Researcher: The target is Migration and invasion enhancer 1 from Cyclorrhapha, or possibly one domain of it, and the design is a 65-residue minibinder.

Target sequence: MVKVEVEYCGTCNFSGQCQLLRQFLLASNPDLEVSCRQGRRGSFEVAIDGQLVHSKLSSLAFPQHASVLDQVQRAQRGESVNTVREEPIKDCILM

Starting binder: SDEEENEAIEAIIDALFKIIKAKFKIIQYIRENASGEEAANAIKSLKSEIRSLYALIQYLDSLKS

In silico complex, binder last:
Amino acid sequence: MVKVEVEYCGTCNFSGQCQLLRQFLLASNPDLEVSCRQGRRGSFEVAIDGQLVHSKLSSLAFPQHASVLDQVQRAQRGESVNTVREEPIKDCILM
Amino acid sequence: SDEEENEAIEAIIDALFKIIKAKFKIIQYIRENASGEEAANAIKSLKSEIRSLYALIQYLDSLKS
């Protein structure tokens, strides 16, 4: 079973972003384990089976949901996961 | 007291987030209004500064009791 873990900034109100990603992933793959955990300020860090695939602290952007799903599907096939594609920096208010 | 020190640290962190917010707005402005090598280099520099500010915030957060 593939596990997706998200560390997010609670004080930034990123819990909603985590729930949107969670809902998107579960819609395609109801058996996924997807967890959202409050952590570092400014964070939105996505790991698949313990491998970091996205860091907002580094990329300064949210991940593309479809790209996260692609990496989940790679992990489900027993393949290595890669860094996901980012959303463009259009929403400065969601920093 | 620990409460006074934590409040000062939090005030600094809040100010650093305002700077980060402003730098994101500048990046957006450059992307909408400029192009070319100079614009790309300015965006790269602003991103590096934001990453450094996040690192400083994480360190300051670790000092709170």

Where do they meet?

Modeller: The structures and binding effects here all come from prediction, not measurement. The site includes a positively charged target loop at R40, R41 and G42, a stretch from K56 to L60, and a largely nonpolar group around I89, C92 and M95. Two binder helices lie against it.

Researcher: The first step is D2V, in binder helix 1, where D2 makes no lasting contact with the target. How does it look for binding?

Modeller: Unremarkable, with predicted binding about unchanged. Valine doesn't engage the target either, so the starting sequence remains the working design, against which the next substitution is judged.

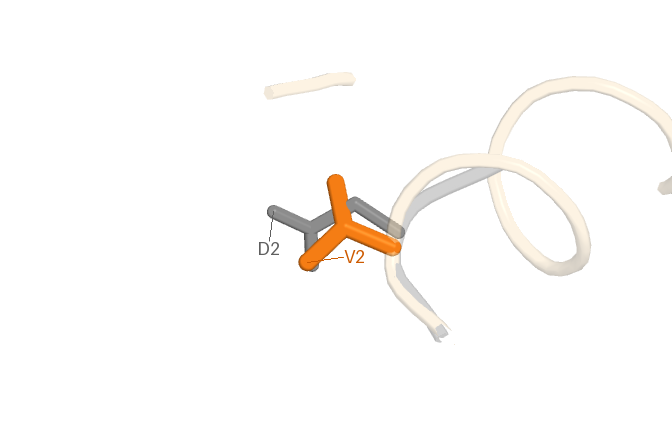
D2V, with the old side chain gray and the new one orange; target residues, blue in close-ups, are too distant to appear here. Each close-up shows one of several predicted models, with close polar atoms joined by dashes; the discussion ignores those that don't recur across predictions.

Researcher: D61 in binder helix 2 forms a salt bridge with target R41. Estimate whether D61I improves, impairs, or maintains binding.

Modeller: It likely impairs it, by a large predicted margin, and D61 stays. The variant can't be placed reliably on the target. Isoleucine cannot pair with arginine's positive charge, which may explain the loss.

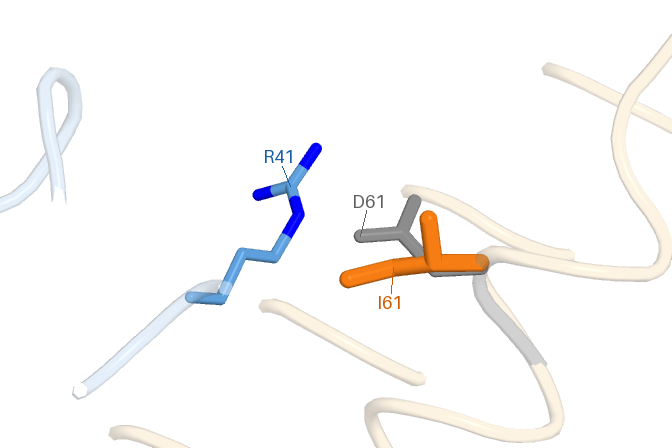
D61I laid onto the earlier design's pose, beside target R41.

Researcher: Binder Q58, also in helix 2, rests against target R40 and hydrogen-bonds to the backbone of R41. Is Q58D an upgrade?

Modeller: Yes, a predicted upgrade, and it joins the working design. Aspartate still touches R40 but lacks the hydrogen bond. Elsewhere, binder R31 meets target I89 and binder F17 leaves target R41. A negative charge might suit this arginine-bearing loop, though D58 shows no salt bridge.

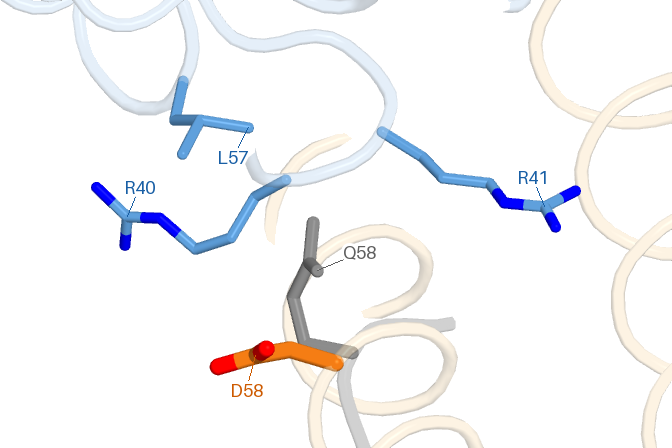
Q58D with target R40, R41 and L57.

Researcher: K47 in binder helix 2 lies against target L60. Is K47Q likely to be harmful to binding?

Modeller: No, it is predicted to be beneficial, and is carried forward. Glutamine keeps the L60 contact. Binder Y54 gains a hydrogen bond to target K56 and binder K25 reaches target C92, while binder F17, F24 and R31 lose touch with target M95, C92 and I89, respectively. A neutral side chain may sit more comfortably beside leucine than a charged one.

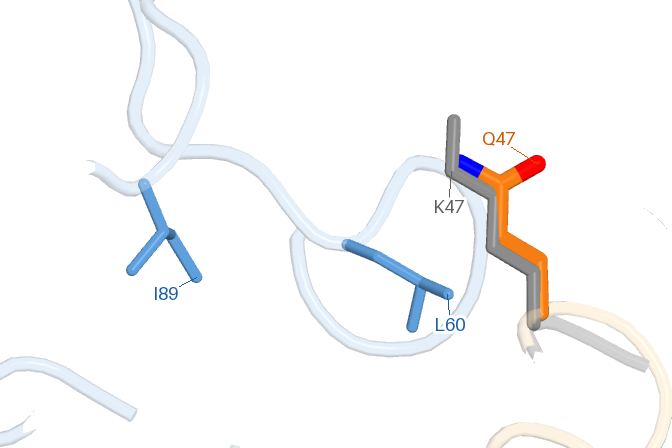
K47Q with target L60 and I89.

Researcher: One turn along, binder R51 hydrogen-bonds to the backbone of target S58 and touches S58 and L60. Is R51K likely to strengthen binding?

Modeller: No, it is predicted to weaken it greatly, so R51 stays. Lysine makes the same local contacts, but binder K25 loses target C92 and binder D61 loses its salt bridge to target R41. Arginine's broad, flat tip may help position the helix, although the local contacts don't explain the drop.

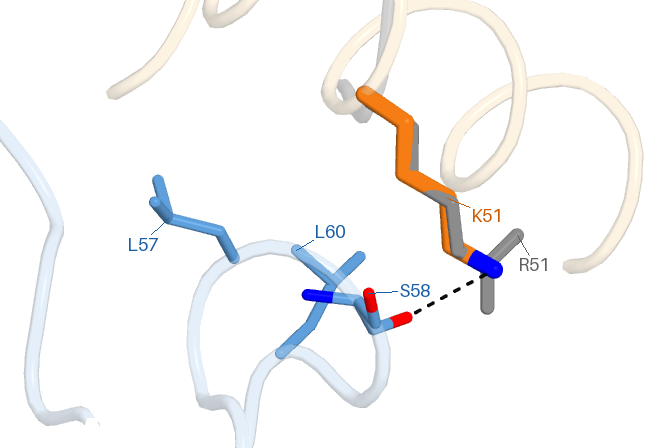
R51K with target L57, S58 and L60.

Researcher: I13 in binder helix 1 leans on target R41. How does I13M look for binding?

Modeller: Poor; predicted binding deteriorates sharply, and I13 is retained. No dependable bound arrangement emerges. Both residues are nonpolar, so shape is the likely issue: compact, branched isoleucine may support the arginine better than flexible methionine.

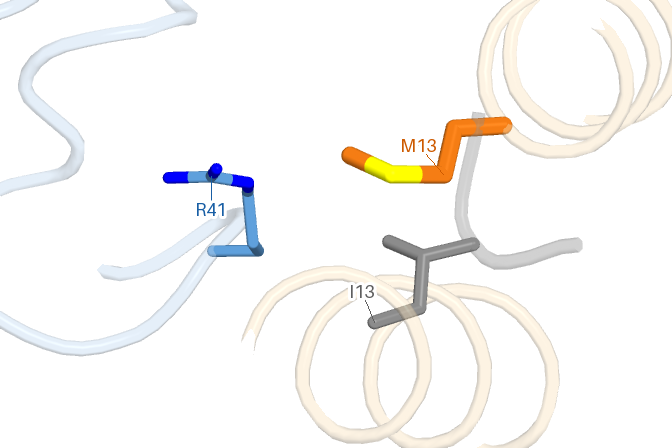
I13M beside target R41.

Researcher: In the working design, F17 on the same helix touches target C12 and R41. Would you estimate that F17M improves, impairs, or maintains binding?

Modeller: It likely improves it, according to the prediction, and M17 is adopted. Methionine keeps R41 and lets go of C12. Binder R31 regains target I89, while binder K21, F24 and K25 lose target M95, I89 and C92, respectively. A flexible chain may fit beside R41 better than a rigid ring here, but the contacts alone don't account for the gain.

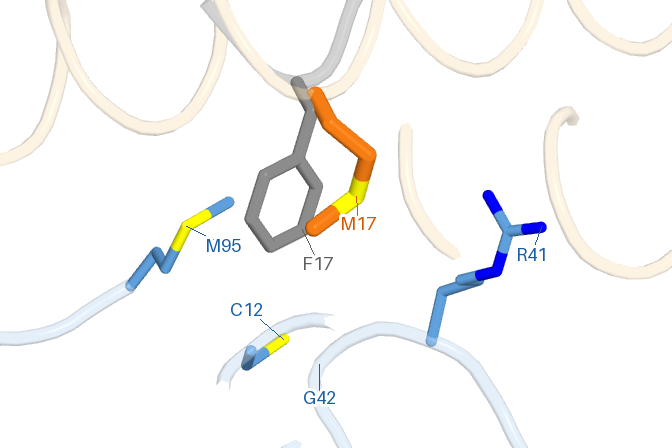
F17M with target C12, R41, G42 and M95.

Researcher: E7 in binder helix 1 has no regular partner on the target. Is E7Q an upgrade?

Modeller: No, more of a predicted sidegrade, and it isn't kept. Glutamine also stays clear of the target, so this charge seems to matter little.

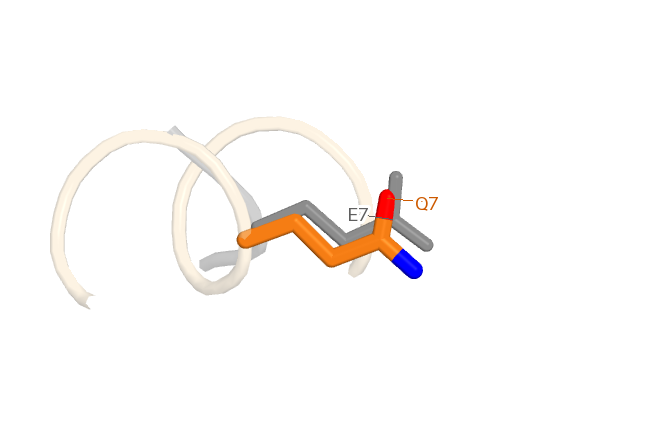
E7Q, with no target residue near enough to draw.

Researcher: F24 in binder helix 1 sits against target L60 and M95. Is F24R likely to be harmful to binding?

Modeller: Yes, it is predicted to be very harmful, and F24 stays. Arginine touches M95, hydrogen-bonds to the backbone of L60 and forms a salt bridge with target D91, but it also brings positive charge close to target K56. The new polar contacts probably can't repay that repulsion and the lost nonpolar packing against L60.

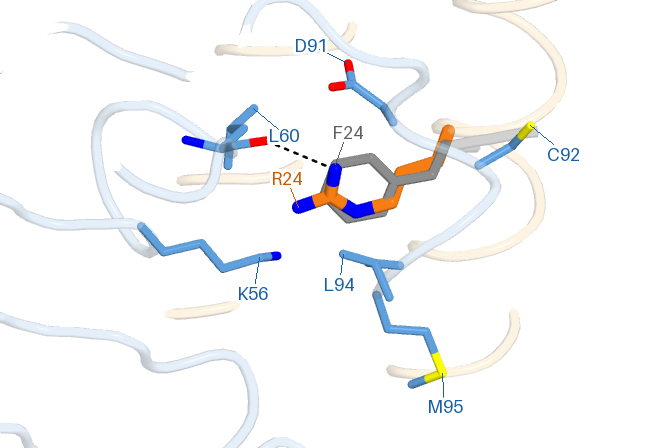
F24R with target residues including K56, L60, D91 and M95.

Researcher: Binder D58 rests against target R40. Is D58Q, which restores the original residue, likely to strengthen binding?

Modeller: No, it is predicted to be about neutral, so D58 remains. Glutamine also touches R40, and binder K21 regains target M95. Aspartate's earlier advantage doesn't show now that Q47 and M17 are present, which suggests it depends on the rest of the interface.

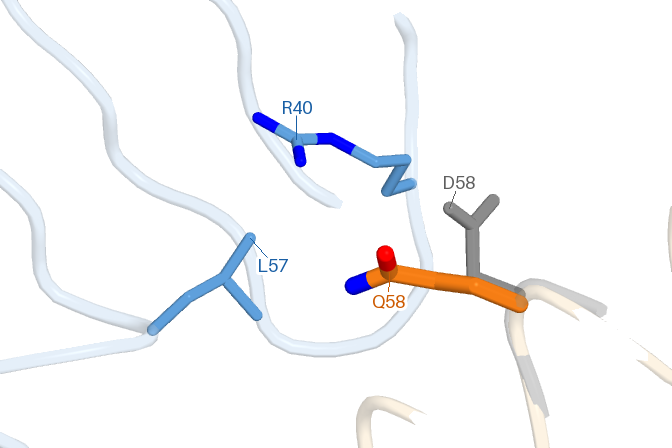
D58Q with target R40 and L57.

Researcher: Binder Q47 lies against target L60. How does Q47D look for binding?

Modeller: Poor; computed binding falls steeply, and Q47 is kept. The variant has no trustworthy placement on the target. Aspartate is shorter and charged, and holding a carboxylate beside leucine probably costs it favorable contact with water.

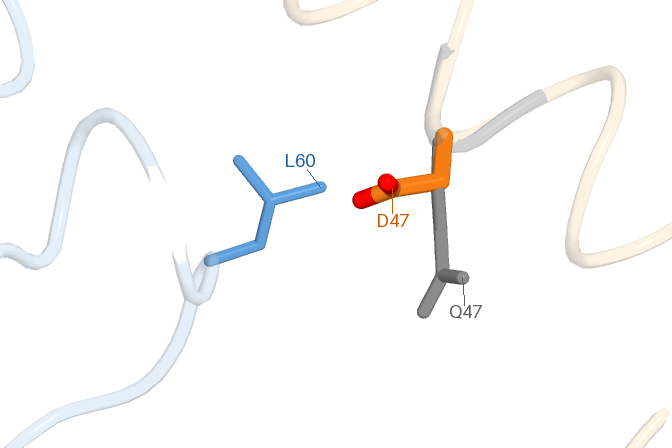
Q47D laid onto the earlier design's pose, beside target L60.

Researcher: I50 in binder helix 2 also touches target L60. Estimate whether I50K improves, impairs, or maintains binding.

Modeller: It is expected to impair it severely, so I50 stays. How this variant would sit is uncertain. Lysine presumably disrupts the nonpolar surface around L60 by putting a charge into it.

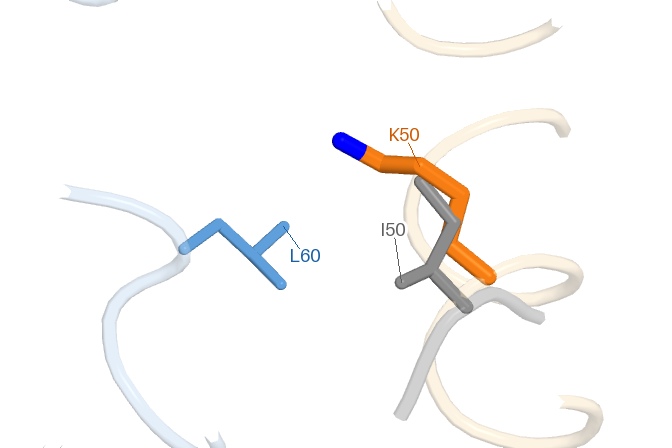
I50K beside target L60.

Researcher: A22 in binder helix 1 makes no persistent target contact. Is A22E an upgrade?

Modeller: No, the prediction makes it a sidegrade, and the working design is unchanged. Glutamate finds no target partner either, which is probably why its extra size and charge are tolerated.

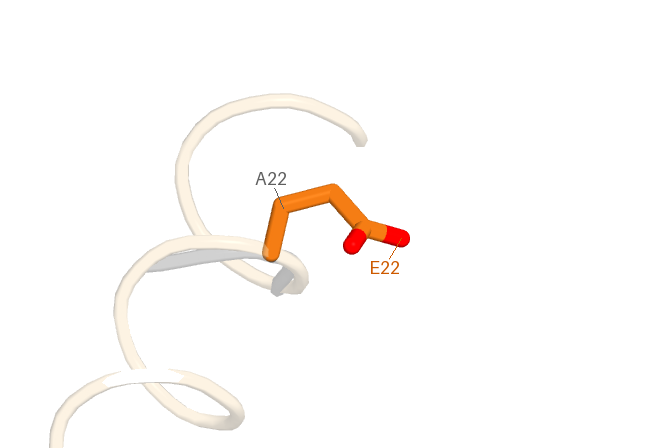
A22E, with no target residue close enough to show.

Researcher: Further along that helix, binder Q28 also lacks a consistent target contact. Is Q28R likely to be harmful to binding?

Modeller: No, it is modelled as roughly neutral, and isn't carried forward. Arginine reaches target D91 and L94, forming a salt bridge and a backbone hydrogen bond with D91, while binder R31 loses target I89. That loss, or the cost of immobilizing a long side chain, may cancel the gains.

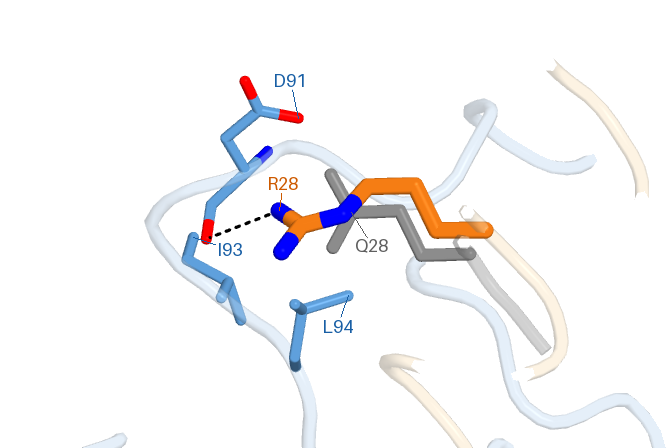
Q28R with target D91, I93 and L94.

Researcher: Back at binder F24, against target L60 and M95, is F24W likely to strengthen binding?

Modeller: No, predicted binding is much weaker, and F24 is retained. Tryptophan keeps L60 and reaches target I89, C92 and L94, but loses M95. The larger ring may fit poorly despite its wider reach; the contacts don't settle the reason.

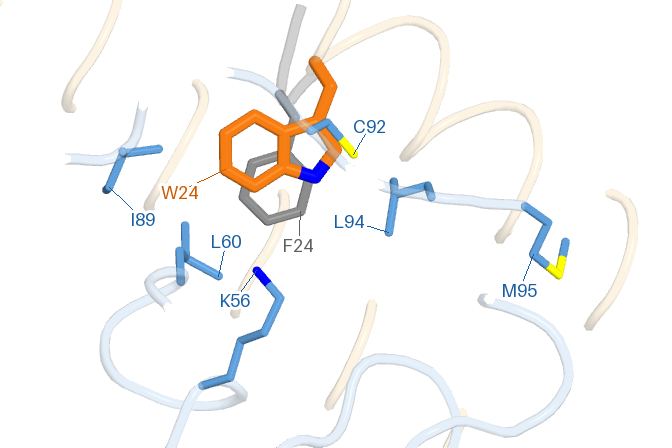
F24W with target residues including L60, I89, C92, L94 and M95.

Researcher: The next step, Q47V, replaces the binder glutamine that touches target L60. How does it look for binding?

Modeller: Poor; modelled binding deteriorates markedly, so Q47 stays. Valine still touches L60, but binder R51 no longer does. Binder F24 meets target I89, and binder R31 hydrogen-bonds to that residue's backbone. Being uncharged is apparently not enough at position 47: short, branched valine is less suited to a helix and may shift the packing around L60.

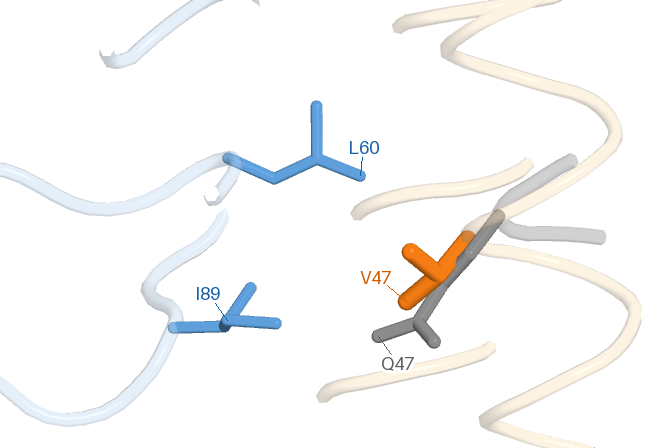
Q47V with target L60 and I89.

Researcher: Y54 in binder helix 2 touches target R41, G42, L57 and L60, and hydrogen-bonds to target K56. Estimate whether Y54I improves, impairs, or maintains binding.

Modeller: It likely impairs it, with a large computed loss, and Y54 remains. No convincing complex is predicted. Isoleucine has neither the ring's reach nor its hydroxyl, so it probably can't span these parts of the site.

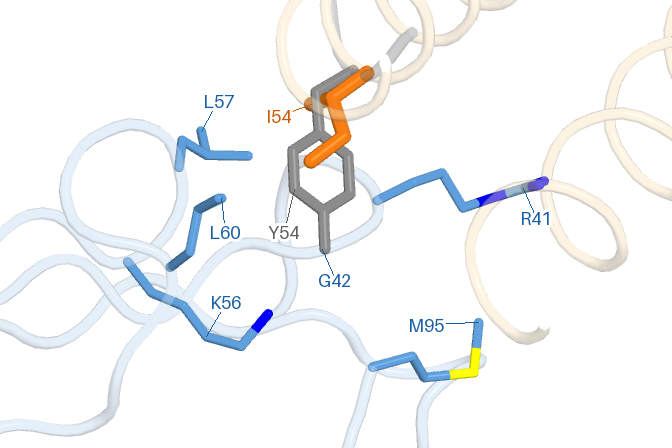
Y54I laid onto the earlier design's pose, with target residues including R41, G42, K56, L57 and L60.

Researcher: Y54F removes only the hydroxyl from that same binder tyrosine. Is it an upgrade?

Modeller: No, a large predicted downgrade, so tyrosine stays. Phenylalanine preserves the contacts with target R41, G42, L57 and L60, but the hydrogen bond to K56 disappears. Binder M17 also loses target R41, and binder F24 loses target M95. This suggests the hydroxyl matters both for its own bond and for seating the binder.

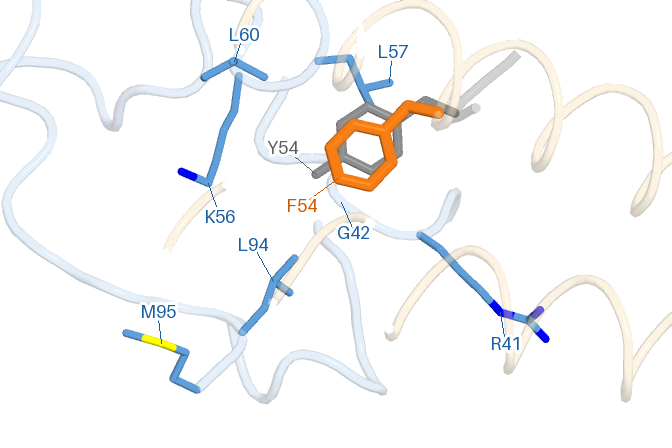
Y54F with target residues including R41, G42, K56, L57 and L60.

Researcher: Which design comes out best overall?

Modeller: The one carrying F17M, K47Q and Q58D. It is predicted to bind far better than the start, and its interface is modelled with confidence.

Final binder: SDEEENEAIEAIIDALMKIIKAKFKIIQYIRENASGEEAANAIKSLQSEIRSLYALIDYLDSLKS

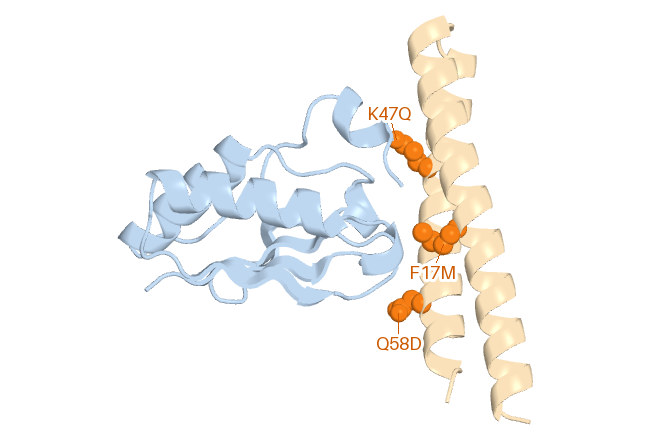
The whole final complex, with the target pale blue, the binder pale orange and the side chains changed by F17M, K47Q and Q58D as orange spheres.

Researcher: What does this target want from a binder?

Modeller: The predictions favor tyrosine at binder position 54, with its ring between the target's R41 loop and L60 and its hydroxyl bonded to target K56. Around target L60, they favor the binder's nonpolar F24 and I50, a neutral glutamine at 47, and R51, which also bonds to the backbone of target S58.

Against target R41, they favor isoleucine at binder position 13 and methionine at 17; binder I57 also lies there but is untested. Aspartate is preferred over isoleucine at 61, although its salt bridge is absent from the final interface. Beside target R40, either aspartate or glutamine serves at 58 in the final design.

They argue against charge at binder positions 24, 47 and 50, against valine at 47, and against assuming that similar residues are interchangeable, since I13M, F24W, R51K and Y54F all carry large predicted costs. Substitutions away from the interface make little difference, and extra contacts alone don't guarantee better predicted binding.